The target is SsrA-binding protein.

Target sequence: MGKANKKAKAPSATIAQNRKARHEYHLEEHFEAGLVLEGWEVKSLRAGKGNLTEAYVLLKNGEAFLFGARFEPLNTASTHVNPDPTRTRKLLLHRRELGRVFGGVQKDGFTCVPVSLYWKKGFAKCDIALAKGKQKFDKRATEKERDWNRQKQRVLRQR

Starting binder sequence: DESREEGIEFLEKAVEAARKAGTEEEELRKLLEEVKGGAIIRLETLMRMYRRKKSPKIKMLFAQFILALQ

Every structure and outcome described here is computed, so "better" and "worse" refer to predictions and never to measured affinities.

The first design makes the edit M60L in the binder's fourth helix, where Met60 rests against the target's Thr111. The predicted effect is positive. The binder settles into a somewhat altered position, with Leu60 lying against the target's Tyr56. A shorter, branched hydrophobic side chain may fit that aromatic surface well, though the gain could also come from the repositioning. M60L is carried forward.

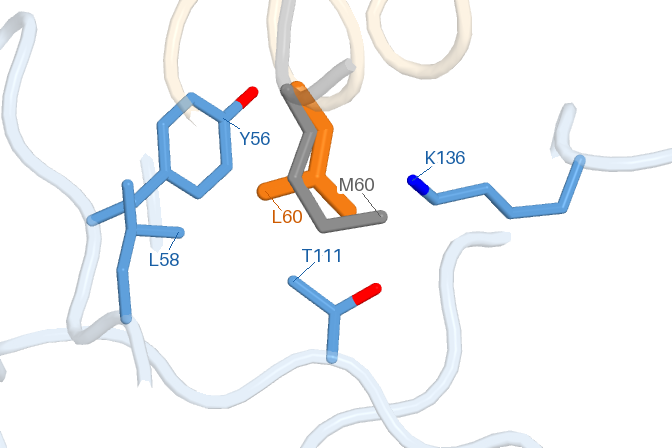
Close-up of M60L with the old side chain in gray, the new one in orange, and the target's Tyr56, Leu58, Thr111 and Lys136 in blue. Dashes in these pictures mark polar contacts in a single prediction; a bond that most other predictions lack is treated as absent in the text.

Next comes E9K, a charge reversal in the binder's first helix, where Glu9 has no consistent contact with the target. Predicted binding is about the same as for the best design so far. Lys9 finds no partner either, which probably explains why its charge matters so little. The binder's Tyr50 picks up a contact with the target's Tyr56, to no evident benefit, and the edit is left behind.

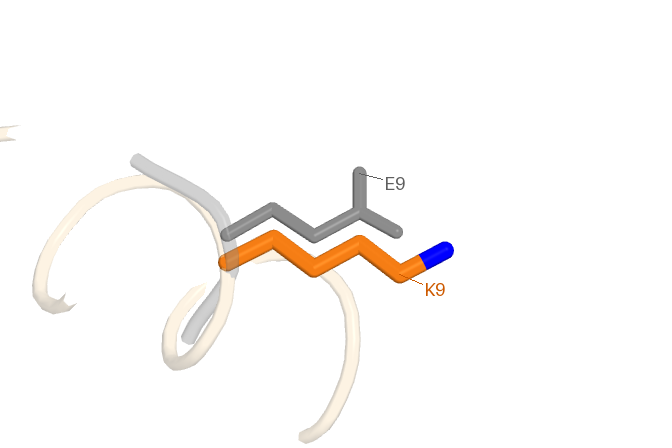
Close-up of E9K, with no target residue near enough to be drawn.

Q64V changes a glutamine in the binder's fourth helix that leans on the target's Leu58. This edit is expected to reduce affinity. Val64 still touches Leu58, so the contacts alone don't explain the loss. Valine is shorter and branches at its beta carbon, which suits a helix poorly, and either feature could contribute. Gln64 stays.

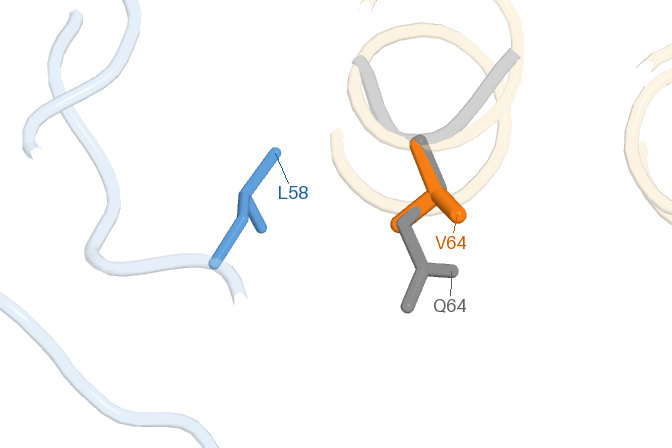
Close-up of Q64V beside the target's Leu58.

In the fourth helix, the binder's Ala63 sits against the ring of the target's Phe67. With A63R, the modelled interaction gets much weaker. The binder adopts a different pose, in which Arg63 meets the target's Trp148. The likely reason is that the snug space beside Phe67 takes a methyl group but has no room for a long, charged side chain. The edit is dropped.

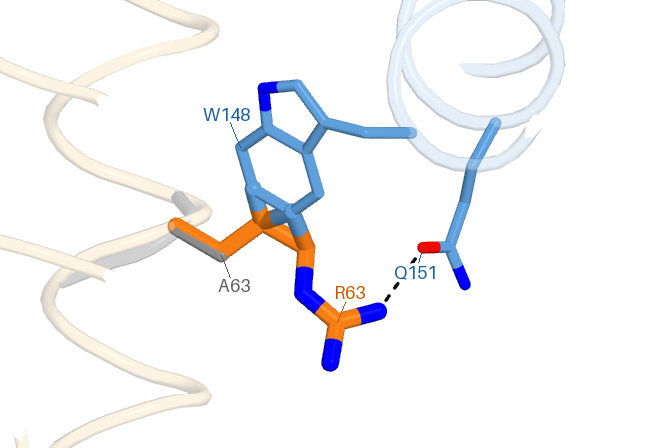
Close-up of A63R near the target's Trp148 and Gln151, with the old binder laid onto the new pose.

S3A alters the beginning of the binder's first helix, where Ser3 makes no lasting contact with the target. The predicted effect is neutral. Ala3 is equally uninvolved, so removing the hydroxyl presumably takes nothing from the interface. The best design so far keeps its serine.

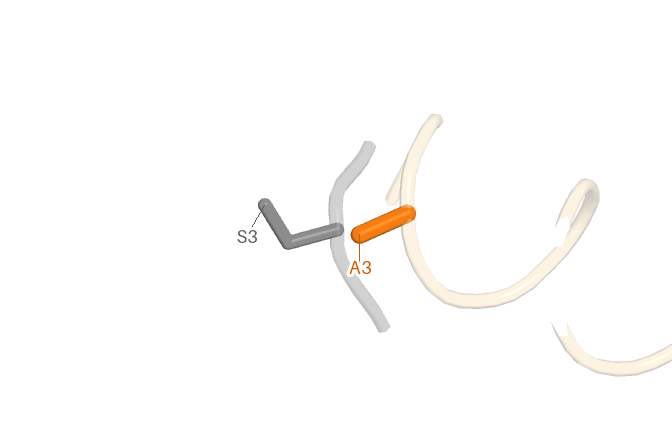
Close-up of S3A, with no target residue within drawing range.

The next design tries L67E. Near the end of the fourth helix, the binder's Leu67 nestles against the target's Leu58 and Lys60 and forms a backbone hydrogen bond with that lysine. The predicted effect is strongly negative. No reliable pose emerges, so there are no new contacts to interpret. Even with a lysine nearby, a carboxylate seems a poor substitute for a hydrophobic group covering Leu58, and Leu67 is retained.

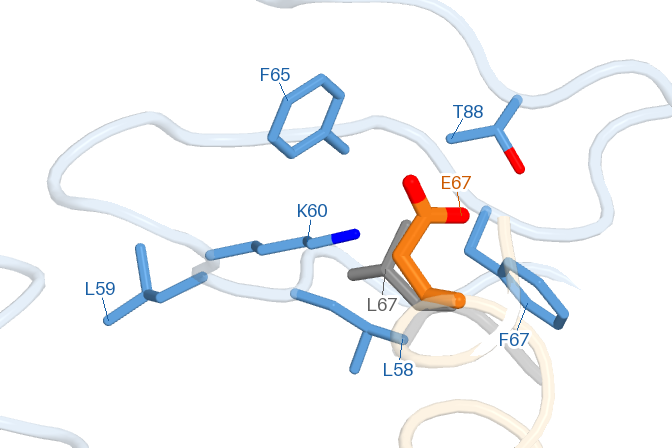
Close-up of L67E laid onto the earlier design's pose, with the target's Leu58, Leu59, Lys60, Phe65, Phe67 and Thr88.

P56F+Q70S changes two binder residues together. Pro56, in the fourth helix, only grazes the target's Tyr25 and Tyr56, while the terminal Gln70 hydrogen-bonds to the target's Thr88. This design is predicted to bind far worse than the best design so far. Phe56 now presses against Tyr25, Tyr56 and Thr111, and Ser70 has a backbone hydrogen bond to the target's Lys60 but no bond to Thr88. Losing that bond could be costly, as could putting a bulky ring where proline may help start the helix. The two effects can't be separated, and neither edit is kept.

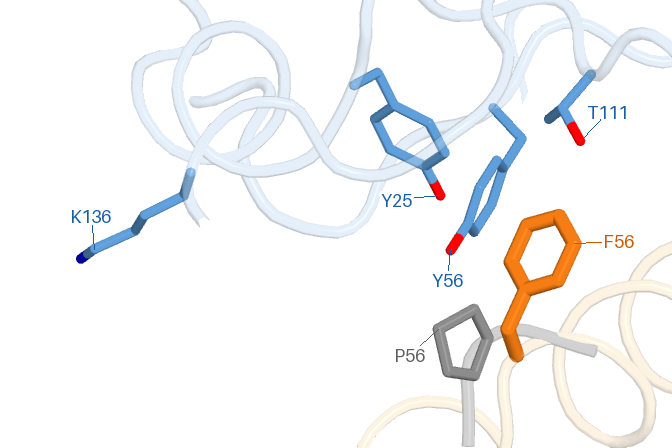
Close-up of P56F with the target's Tyr25, Tyr56, Thr111 and Lys136.

Another pair is L43R+S55Y. Leu43, in the binder's third helix, just brushes the target's Asp84, and Ser55 sits in a binder loop with no regular target contact. Together the edits are expected to enhance affinity. Arg43 forms a salt bridge with Asp84 and a hydrogen bond to the backbone of the target's Thr86, and the binder's Met47 now reaches Thr86 too. Tyr55 stays clear of the target. Arginine plausibly suits this polar, acidic loop better than leucine, but neither edit is tested alone, so the gain belongs to the pair. Both join M60L in the best design so far.

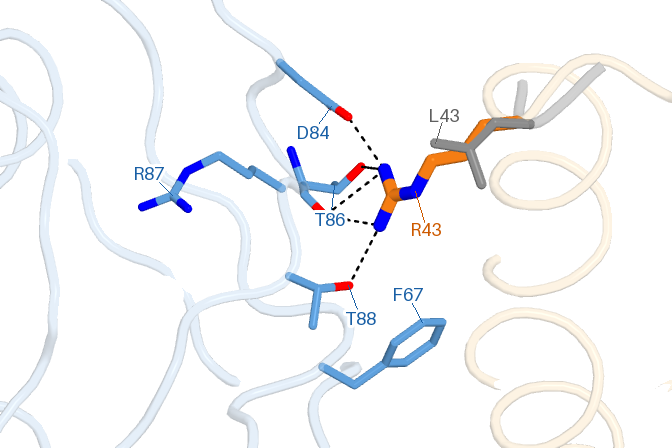
Close-up of L43R with the target's Phe67, Asp84, Thr86, Arg87 and Thr88.

Q64E returns to the binder glutamine that lies against the target's Leu58. The modelled interaction is essentially unchanged. Glu64 keeps that contact and has nearly the same shape as glutamine. Taken with the valine result, this suggests that length or helix compatibility matters more here than the charge at the tip. The edit isn't adopted.

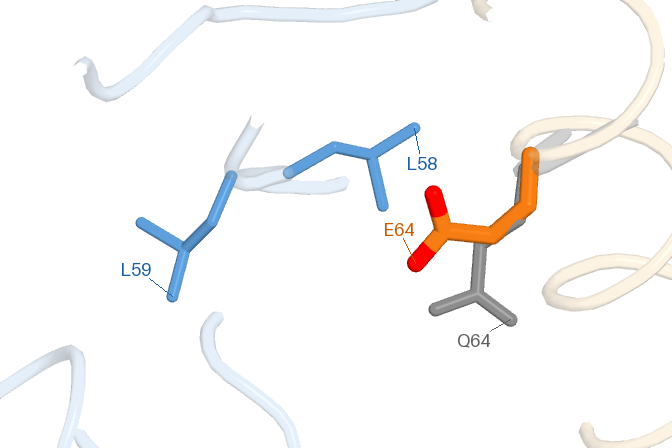
Close-up of Q64E with the target's Leu58 and Leu59.

K20Q removes a positive charge from the binder's first helix, at a lysine that doesn't steadily engage the target. This design is predicted to bind about as well as the best design so far. Gln20 has no stable partner either, so the swap probably falls outside the working interface. Lys20 remains.

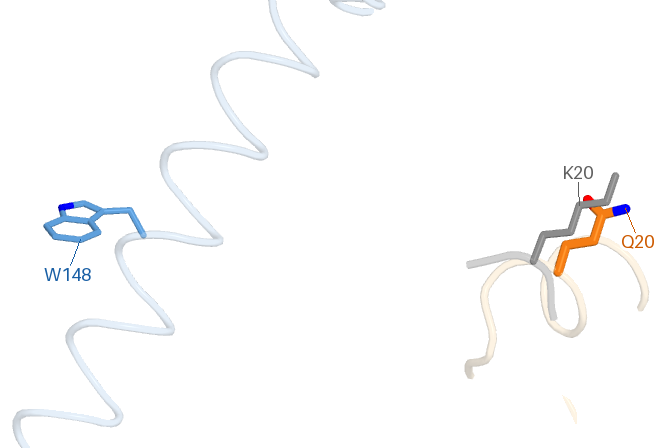
Close-up of K20Q with the target's Trp148.

K20I+R51Q pairs another edit at that unengaged lysine with one in the binder's third helix, where Arg51 lies close to the like-charged Arg70 of the target. No real change in affinity is expected. Ile20 makes no dependable contact, and Gln51 only skims the target's Glu54, Arg70 and Thr86. The pairing of positive charges is gone, but it may have cost little to begin with, or its removal may be offset by something else in this double edit. Neither edit goes forward.

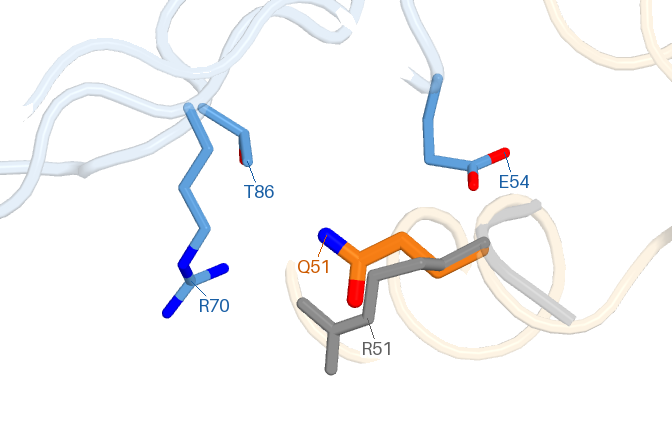
Close-up of R51Q with the target's Glu54, Arg70 and Thr86.

L67D puts aspartate in place of the binder leucine that rests on the target's Leu58 and Lys60 and bonds to Lys60 through the backbone. The modelled interaction weakens sharply. Asp67 keeps the backbone bond and still touches Leu58, but it loses the packing against Lys60, the binder slips, and its Gln64 comes away from Leu58. As with glutamate, a charged group appears unable to do the leucine's hydrophobic job, and the backbone bond doesn't make up for it. The edit is discarded.

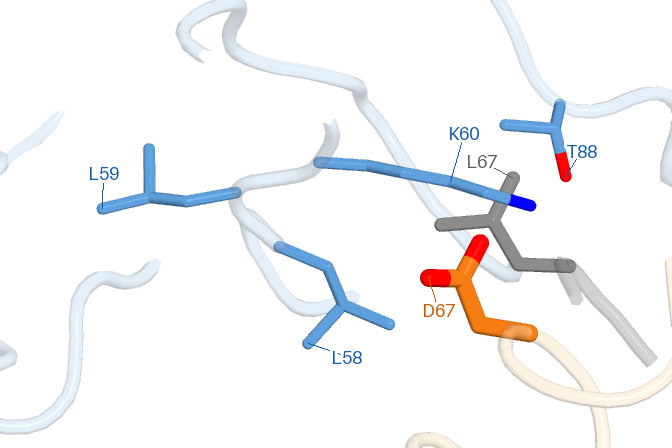
Close-up of L67D with the target's Leu58, Leu59, Lys60 and Thr88.

The binder's Met47, in the third helix, lies against the target's Phe67 and Thr86, and the next design changes it with M47R. The predicted effect is negative, and by a wide margin. Arg47 makes a salt bridge with the target's Asp84, but the methionine's contacts disappear, and the binder's Arg43 loses both its own bridge to Asp84 and its hydrogen bond to the Thr86 backbone. The two arginines, a helical turn apart, probably compete for the same acid while Phe67 loses some nonpolar cover. Met47 is kept.

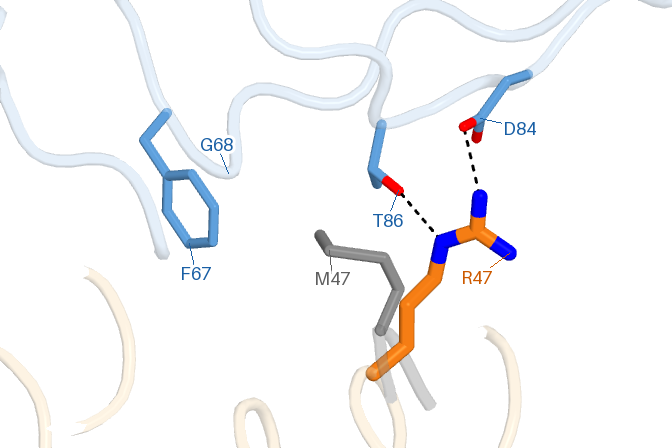
Close-up of M47R with the target's Phe67, Gly68, Asp84 and Thr86.

L67F tries an aromatic ring in place of the binder's Leu67, which sits against the target's Leu58 and Lys60. Predicted binding holds roughly level. Phe67 of the binder spreads across the target's Leu58, Leu59, Lys60, Phe65, Phe67 and Thr88. However, the backbone hydrogen bond to Lys60 is gone, and the binder's Lys59 no longer lies against the target's Tyr56. The site seems to accept a larger hydrophobic group, with the wider contact perhaps just balancing those losses. Leucine stays in place.

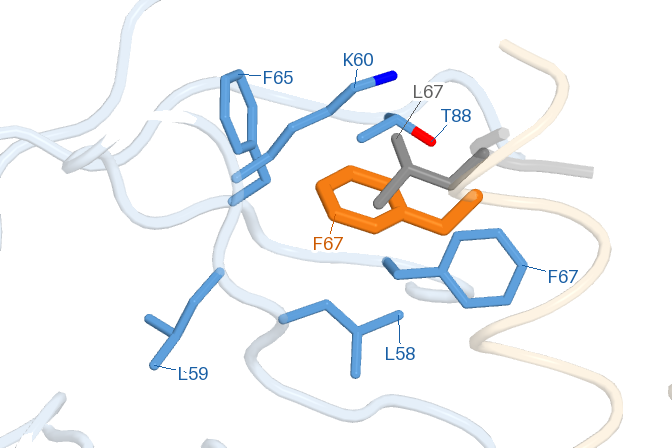
Close-up of L67F with the target's Leu58, Leu59, Lys60, Phe65, Phe67 and Thr88.

K59E+A68V makes two edits in the binder's fourth helix. Lys59 lies along the target's Glu54 and Tyr56 and forms a salt bridge with Glu54, while Ala68 has only glancing contact with the target's Lys60. The design is predicted to bind worse. Glu59 still touches Tyr56 and gains a hydrogen bond to it, but the salt bridge is lost, and Val68 is as peripheral as the alanine. Placing an acid near Glu54 is the more obvious suspect, although valine's poor fit in helices could contribute as well. Both edits are set aside.

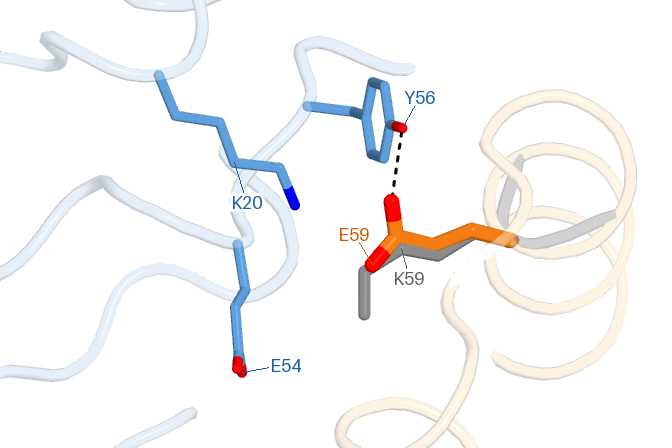
Close-up of K59E with the target's Lys20, Glu54 and Tyr56.

L67K brings a positive charge to the binder position where leucine covers the target's Leu58 and Lys60. This is expected to reduce affinity greatly. Lys67 reaches the target's Leu58, Lys60, Phe65 and Thr88, but lacks the backbone hydrogen bond. Phenylalanine loses that bond too without a net penalty, so the likelier problem is a charge on a largely nonpolar patch, here beside another lysine. The edit is not retained.

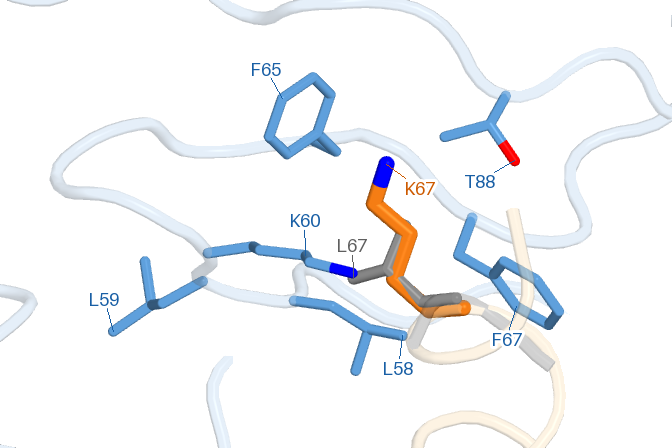
Close-up of L67K with the target's Leu58, Leu59, Lys60, Phe65, Phe67 and Thr88.

A63L+L67Y enlarges two residues in the binder's fourth helix: Ala63, which faces the target's Phe67, and Leu67, which faces its Leu58 and Lys60. The modelled interaction becomes far weaker. The binder takes up a different pose, with Leu63 and Tyr67 both against the target's Trp148 and Tyr67 hydrogen-bonded to its Asn149. Since A63R also displaces the binder and L67F is tolerated, crowding at position 63 is a reasonable guess, but tyrosine's hydroxyl can't be ruled out. Neither edit is taken up.

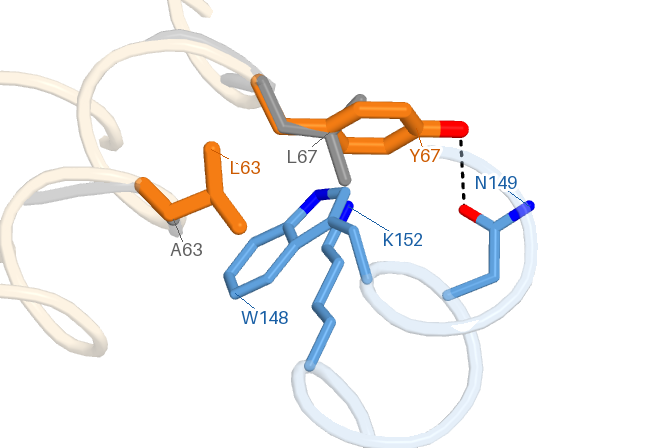
Close-up of A63L+L67Y near the target's Trp148, Asn149 and Lys152, with the old binder laid onto the new pose.

The best design overall carries L43R+S55Y+M60L. It is predicted to bind far better than the starting binder, and its interface is modelled with confidence.

Final binder sequence: DESREEGIEFLEKAVEAARKAGTEEEELRKLLEEVKGGAIIRRETLMRMYRRKKYPKIKLLFAQFILALQ

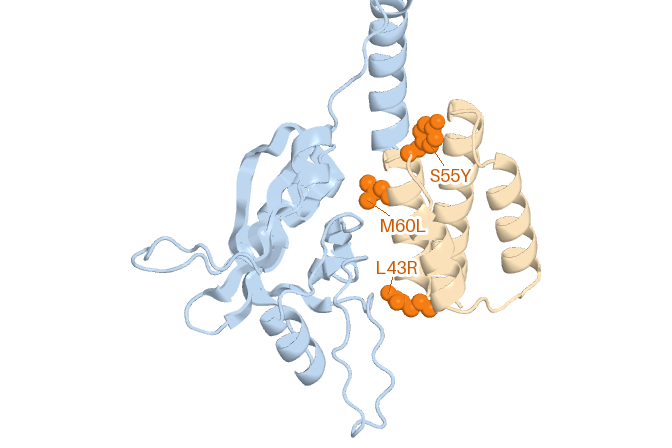
The whole final complex, with the target in pale blue, the binder in pale orange, and the side chains that differ from the start as orange spheres.

For this target, the predictions favor a binder whose third and fourth helices cover the strand residues Tyr56, Leu58 and Phe67 with well-fitted, mostly nonpolar side chains. On the binder, that means leucine at 60 against Tyr56, methionine at 47 and a small alanine at 63 against Phe67, and leucine or phenylalanine at 67 over Leu58 and Lys60. Glutamine and glutamate serve equally at 64. The binder's Tyr50 and Ile66 also rest on the target's Phe67, and Tyr50 hydrogen-bonds to the backbone of Glu54, but neither is varied here.

Around that core, the favored design pairs the binder's Arg43 with the target's Asp84 and Thr86 backbone, Lys59 with Glu54, and Gln70 with Thr88 and Lys60. The support for these polar contacts is less direct, because those positions are only edited alongside others.

The predictions argue against a charge of either sign at binder position 67, bulk at 63, valine at 64, and an arginine at 47 that competes with Arg43. The edits tried in the first helix, away from the interface, make little difference. Extra contacts or a new salt bridge are no assurance of better predicted binding, especially when they come at the expense of interactions already in place.